Shaping a minibinder for a putative pre-16S rRNA nuclease

The target is a putative pre-16S rRNA nuclease from Comamonadaceae, or possibly one domain of it: MSAPVLDVPPHFNTFLAFDYGLKRTGVAVGNRLLRTATAQSTIKAEGDARLAQAELRVKEWQPDALVVGVPFHPDGASHDNTLRARKFARQLRGRLKLQVYEVDERYSTTEALAGGARDPDGGAACVILEQFLRSLP

The starting design is a minibinder of 84 residues: LEDAFDRFRRRARRLRRLFRKLMRRLREQLAGMSEEEREELGEKQIRKAVIFIEKLFQRLARDAAAAAADEDFDDDDDDDDDDQ

Structure prediction before any mutation:
């Protein structure tokens, strides 16, 4: 696995992940011991409404931390969606006062090729979260 | 009315399969651990995973009931089923 190792406290168990998009943000939830993610309903909102919806999901699941997928060009350069996803992560940190881990989406396709099956309802958010969970000790 | 009942039954079967799959995965993770790893994990972490599975099932059951009340939700039932 070539993804960076994240410093995540061992007692963190429940995670909520977001796949940022301009109009739609995918949502997945997962547990550290299970190492798998399950899709939740997509957030169909922008701006502050998106953050309010994210806050409702956090209230429901009480995750220990959040995960945000960050897209890059294949060579690691930033593009517009990289910056927007990072802004979203900053907004989550400020609004919700939780740790937010950023996951480089370039590595998720390696896992998809190896694993095959994914939950079709929340595909990208689940892939992001499962990559994150499998990177944990 | 019968269409809605049929959609509910298919969703209920799908939810049961998901629950069994998650419980099987929990058992597999625990079986793959050494005695030392299981001791470090502790009963609390296992209990948290079980509670997580229960909460996930409850949420998905609520979502399934809401979808059955409004529209046809069950078009993709055959994509994630290995008991055909």
């Amino acid at each position: 696995m070539s993804a960076p190792v994240l410093d995540v406290p061992p007692h963190f168990n429940t995670f909520l992940a977001f796949d940022y998009g301009l109009k739609r943000t995918g949502v997945a939830v997962g547990n550290r011991l299970l190492r798998t993610a399950t899709a939740q309903s997509t957030i169909k909102a922008e701006g502050d409404a998106r953050l309010a919806q994210a806050e409702l999901r956090v209230k429901e699941w009480q995750p220990d931390a959040l995960v945000v997928g960050v897209p890059f060009h294949p060579d690691g350069a930033s593009h517009d969606n990289t910056l927007r996803a990072r802004k979203f992560a900053r907004q989550l940190r400020g609004r919700l006062k939780l740790q937010v881990y950023e996951v480089d989406e370039r590595y998720s396709t390696t896992e998809a090729l190896a694993g095959g099956a994914r939950d079709p309802d929340g595909g990208a958010a689940c892939v992001i979260l499962e990559q994150f969970l499998r990177s944990l000790p | 009315l019968e269409d809605a009942f049929d959609r509910f039954r298919r969703r209920a079967r799908r939810l049961r399969r998901l629950f069994r799959k998650l419980m099987r995965r929990l058992r597999e993770q625990l079986a793959g651990m050494s005695e030392e790893e299981r001791e470090e994990l502790g009963e609390k972490q296992i209990r948290k995973a079980v509670i997580f599975i229960e909460k996930l099932f409850q949420r998905l059951a609520r979502d399934a009931a809401a979808a059955a009340a409004d529209e046809d939700f069950d078009d993709d039932d055959d994509d994630d089923d290995d008991d055909q």

The site combines the target's Val29, Gly30 and Asn31 on a strand, Leu33 and Leu34 in a loop, Thr36 and Thr38 on the next strand, and Glu60 and Trp61 in a helix. The binder has three helices and an acidic tail. Its first and third helices make most of the contacts, and the second contributes Leu41.

All structures and binding outcomes here are computed, and none has been tested by experiment. Each mutant is built on the best design so far, the incumbent, and compared with it. Residues belong to the binder unless marked as the target's.

We begin with Gln45→Tyr + Phe52→Asn + Leu56→Met, which one would expect to bind far more weakly than the starting design. Phe52 originally lies against the target's Thr14, Val29, Gly30, Asn31, Leu34 and Trp61, with Leu56 against target Thr38 and Trp61 and Gln45 at the rim. The mutant cannot be placed reliably, so its contacts are unknown. Replacing a broad nonpolar ring with a small amide is a plausible cause, though it is not tested alone.

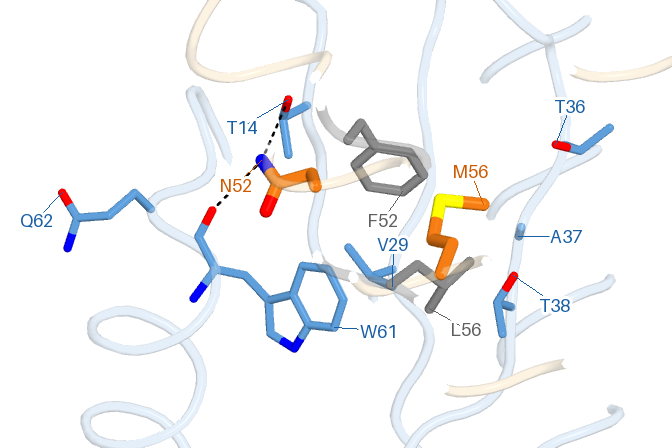
Phe52→Asn and Leu56→Met near target Val29, Thr38 and Trp61, with old side chains in gray, new ones in orange and target residues in blue. Here and below, any dashes link polar atoms that lie close in one sampled model; the text counts only contacts that most of the models share.

For Gln29→Ile + Lys48→Ala, the predicted outcome is improved engagement. Ile29 keeps glutamine's contact with target Leu33, and its hydrocarbon side chain may suit that partner better. Ala48 settles against target Asn13, which lysine only brushed. Elsewhere, Arg25 is no longer close to the like charge of target Arg134, and Phe52 leaves target Thr14. The credit cannot be divided, and both substitutions carry forward.

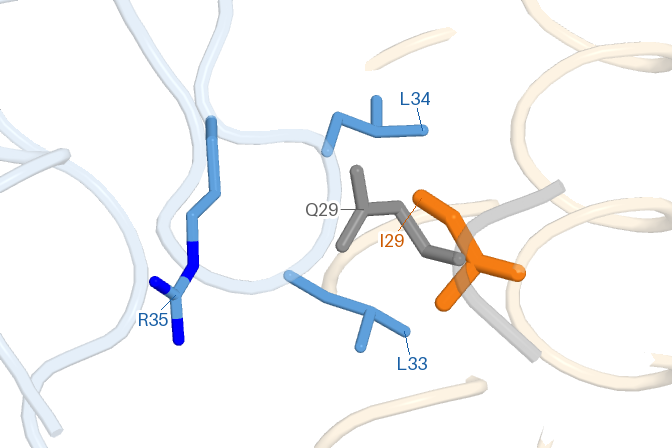
Gln29→Ile beside target Leu33, Leu34 and Arg35.

The binder with Lys44→Glu + Leu60→Arg + Asp79→Ala is a stronger predicted hit than the incumbent. None of the old residues has a lasting target contact. Glu44 now grazes target Asn13 and Arg60 grazes target Thr38, while Ala79 in the tail stays free. Such light contacts do little to explain the gain, but all three substitutions are kept.

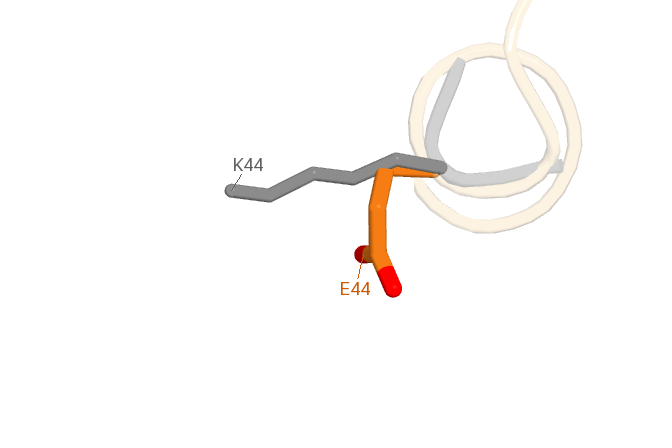
Lys44→Glu, with no target residue near enough to be drawn.

With Arg25→Phe + Leu26→Phe + Arg59→Ser, the computed result is a large loss of binding. Arg25 gives up its hydrogen bond to the backbone of target Leu34, and phenylalanine finds no replacement contact. Serine loses Arg59's salt bridge to target Glu60 and only skims target Trp61. Phe26 still meets target Leu33 and Leu34, but Ile29 loses the former. Removing polar anchors on both sides of the site probably contributes, and the incumbent stays.

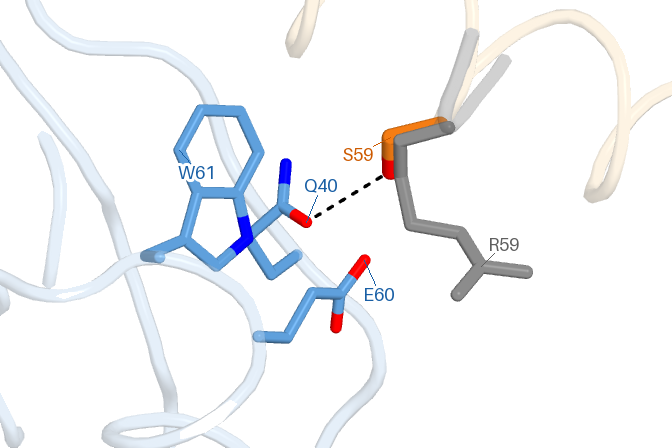
Arg59→Ser near target Gln40, Glu60 and Trp61.

Next comes Phe52→Asn + Lys55→Ile, and the prediction is simple: it binds far worse. The substitutions remove the central ring and the lysine lying along target Trp61, and again no dependable binding arrangement emerges. Both mutants with this behavior contain Asn52, which strengthens the suspicion against it.

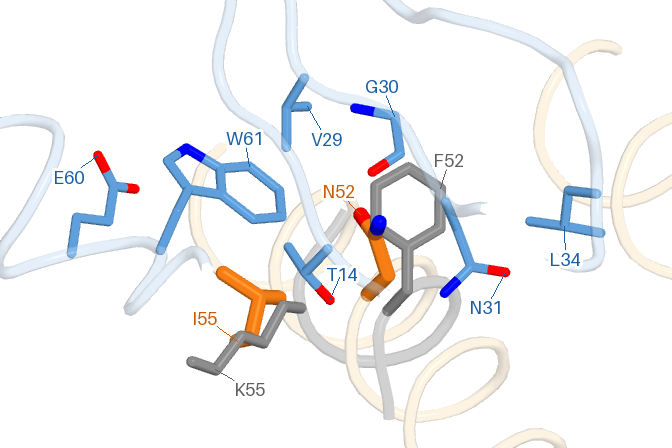
Phe52→Asn and Lys55→Ile, with target Val29, Asn31, Leu34, Glu60 and Trp61.

One would expect Leu41→Ala + Arg62→Asn to bind more weakly than the incumbent. Leu41 rests against target Leu33, and Arg62 forms a salt bridge with target Glu60. Neither shorter replacement keeps a contact. Gln45 now leans on target Leu33, but apparently does not make up for the losses.

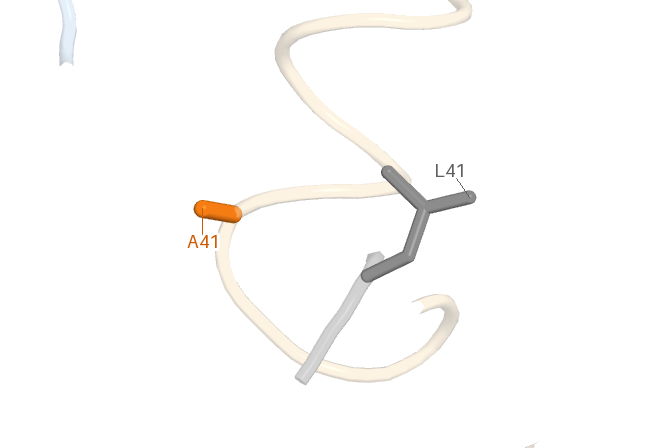
Leu41→Ala, with the old binder laid onto the new pose and no target residue close enough to show.

The modeled outcome of Leu22→Ile + Phe52→Leu is a steep loss. Position 22, on the first helix, drops its faint contact with target Leu34. Leu52 retains target Val29, Gly30, Asn31 and Trp61 but also loses Leu34. Being nonpolar may not be enough at 52, where the ring spans more of the site, although Ile22 could share the responsibility.

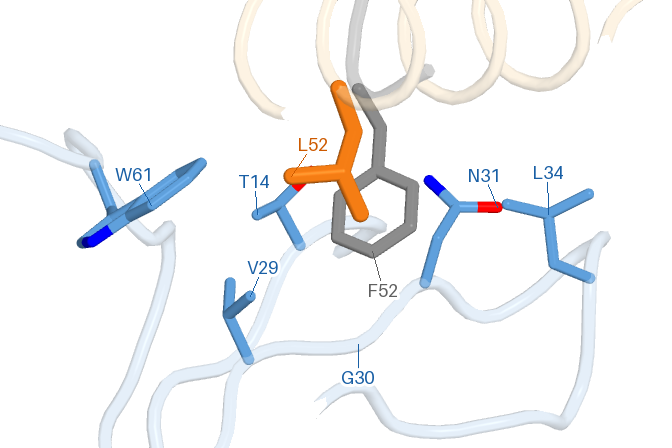
Phe52→Leu among target Val29, Gly30, Asn31, Leu34 and Trp61.

The binder with Leu41→Trp + Phe52→Leu is a weaker predicted hit. The bulky tryptophan meets target Pro10 instead of Leu33, and Leu52 again misses target Leu34. The loss is milder than in the preceding mutant, so the accompanying substitution seems to matter. Neither is adopted.

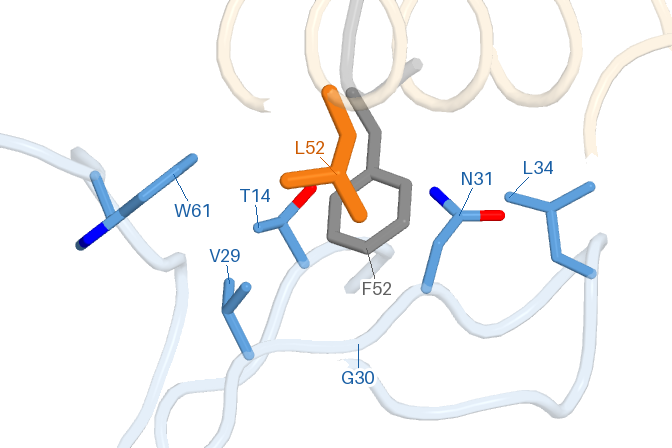
Phe52→Leu, with target Thr14, Val29, Leu34 and Trp61.

For Arg25→Lys + Ala49→Leu, computed binding falls far below the incumbent's. Lysine keeps the charge but trades the hydrogen bond to target Leu34's backbone for contact with target Thr36. Leu49 reaches both target Leu33 and Leu34, where alanine met only the first, and Phe52 regains target Thr14. However, Leu26 and Ile53 lose target Leu34, and Arg59 loses target Trp61. One reading is that the larger side chain at 49 crowds out its neighbors.

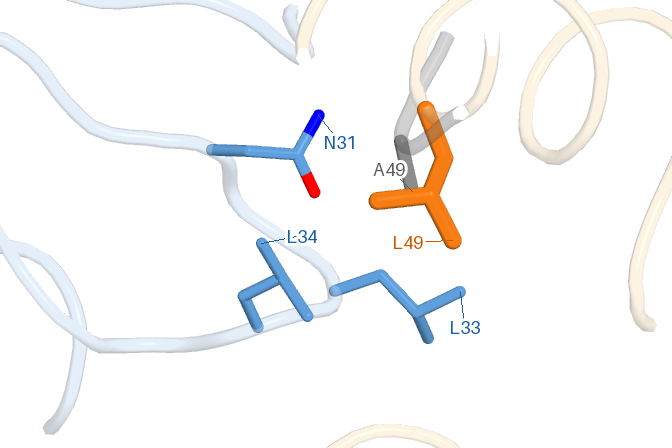
Ala49→Leu beside target Asn31, Leu33 and Leu34.

Now take Leu22→Lys + Ile53→Val: it is predicted to bind worse. Lys22 brushes target Thr36 and Thr38 as well as Leu34, without settling on any. Valine, one carbon smaller than isoleucine, keeps only a faint contact with target Leu34, and Arg25's backbone hydrogen bond disappears. A looser hold on that leucine could explain the decline.

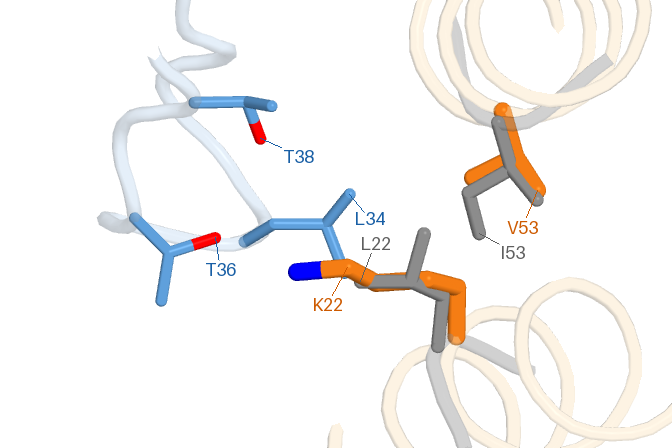
Leu22→Lys and Ile53→Val near target Leu34, Thr36 and Thr38.

One would expect Gln45→Ser + Glu54→Phe to bind more tightly than the incumbent. Gln45 only skims target Pro10, Asn13, Arg32 and Leu33, whereas serine's short hydroxyl-bearing side chain makes a definite hydrogen bond to target Asn13. Position 54 has no persistent contact before or after. The new bond is the visible candidate for the gain, though Phe54 could act indirectly. Both carry forward.

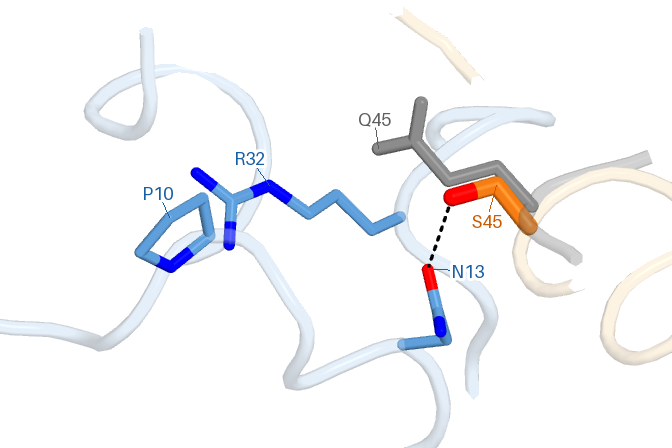
Gln45→Ser with target Pro10, Asn13 and Arg32.

The predicted outcome of Leu1→His + Leu56→Val is an improvement. The terminal residue stays clear of the target in both forms. Val56, on the third helix, keeps target Trp61 but gives up target Thr38. A smaller side chain might let the helix sit more comfortably, but the contacts do not establish this. The pair joins the incumbent.

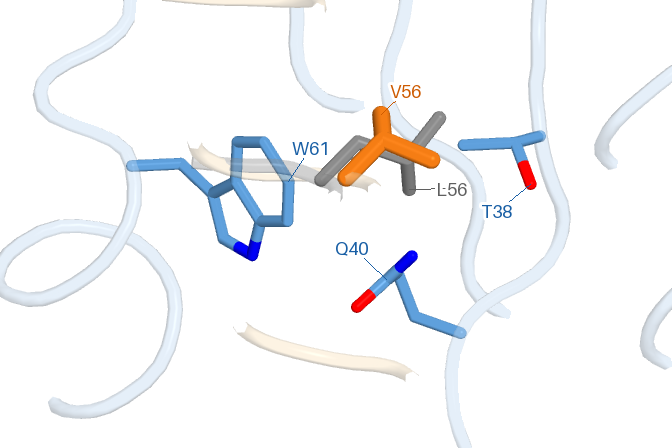
Leu56→Val near target Thr38, Gln40 and Trp61.

The binder with Leu22→Ile + Leu26→Ile + Leu30→Ile is a much weaker predicted hit. Position 22 loses its light contact with target Thr36, position 26 keeps target Leu34 but loses Leu33, and position 30 remains out of contact. Arg25, by now resting on target Leu34 and hydrogen-bonded to target Thr36, loses both interactions. Isoleucine branches closer to the backbone than leucine and favors helices less, so three together may disturb how the first helix fits.

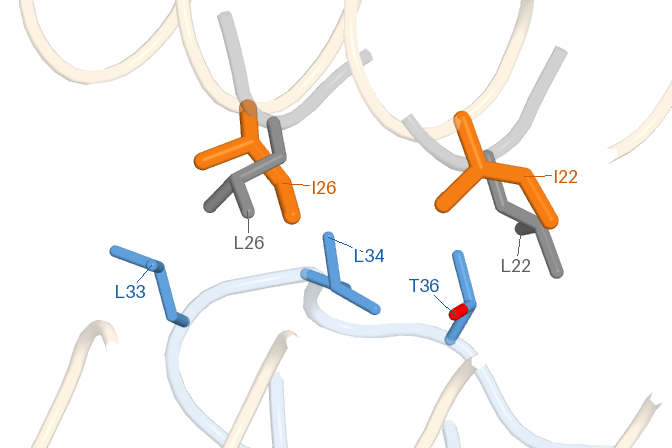
Leu26→Ile and Leu22→Ile with target Leu33, Leu34 and Thr36.

For Leu15→Ala, the computed result is a gain in binding. Neither residue has a steady target contact, yet Leu22 now sits firmly against target Thr36 and Asp74 in the tail forms a salt bridge with target Lys44. This substitution stands alone and earns the credit, presumably through an indirect adjustment of the binder. It is kept.

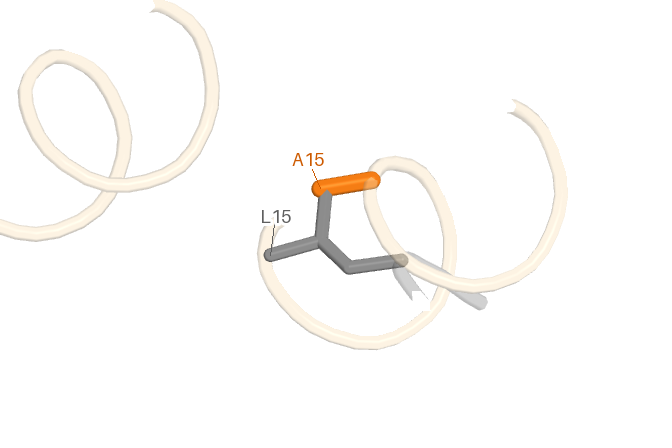
Leu15→Ala, with no target residue within drawing range.

With Gly32→Ala, the prediction is that binding stays about the same. Alanine generally suits a helix better than glycine, but neither residue engages the target from this spot on the first helix. The incumbent keeps its glycine.

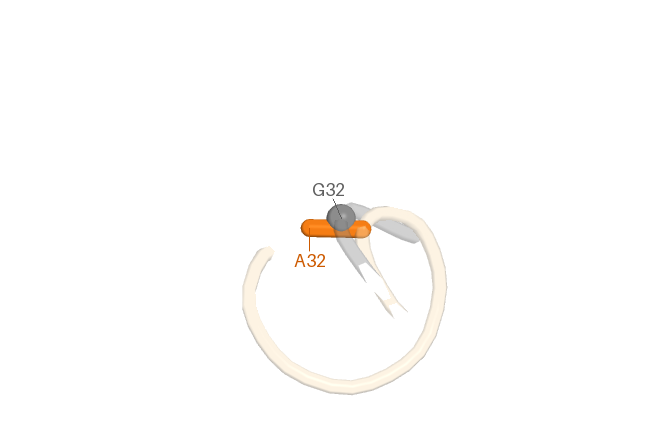
Gly32→Ala, shown without target residues because none is close enough.

One would expect Lys55→Met + Asp76→Ala to bind about as tightly as the incumbent. Methionine preserves the contact with target Trp61 but loses the hydrogen bond to target Glu60's backbone. In the tail, Ala76 ends a like-charge encounter with target Asp119 and lies against target Ala39 and Gln40. The effects may cancel, or both may be small. The incumbent is unchanged.

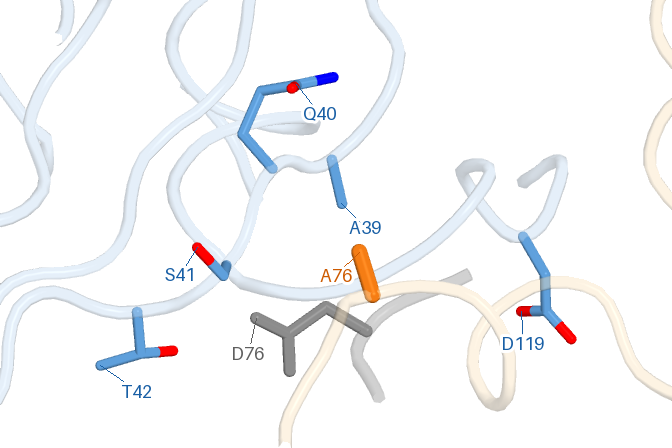
Asp76→Ala with target Ala39, Gln40 and Asp119.

The overall best design is the mutant that introduced Leu15→Ala. It carries Leu1→His + Leu15→Ala + Gln29→Ile + Lys44→Glu + Gln45→Ser + Lys48→Ala + Glu54→Phe + Leu56→Val + Leu60→Arg + Asp79→Ala, and is predicted to bind far better than the start, with a confidently modeled interface.

Its sequence is: HEDAFDRFRRRARRARRLFRKLMRRLREILAGMSEEEREELGEESIRAAVIFIFKVFQRRARDAAAAAADEDFDDDDDADDDDQ

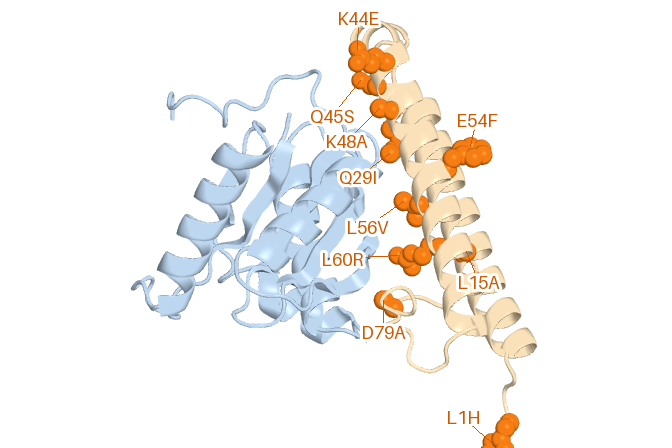
The whole final complex, with the target in pale blue, the binder in pale orange and side chains that differ from the start as orange spheres.

For this target, the predictions favor a nonpolar surround for the target's Leu33 and Leu34, supplied by Leu26, Ile29, Leu41, a small Ala49 and Ile53. They favor an aromatic Phe52 across target Val29, Gly30 and Asn31, with Leu22 against target Thr36 and a compact Val56 against target Trp61. Around this core they favor Arg25, hydrogen-bonded to target Thr36, and Arg59, paired with target Glu60. Arg60 reaches the backbone of target Ala39, small residues at 45 and 48 suit the edge near target Asn13, and either lysine or methionine appears acceptable at 55.

The predictions disfavor asparagine or leucine at 52, isoleucine in place of the first helix's leucines, added bulk at 49, alanine or tryptophan at 41, and removal of the arginines at 25, 59 and 62. These substitutions were all tried in combinations, so the warnings are inferences, best supported at position 52, where every replacement comes with weaker predicted binding.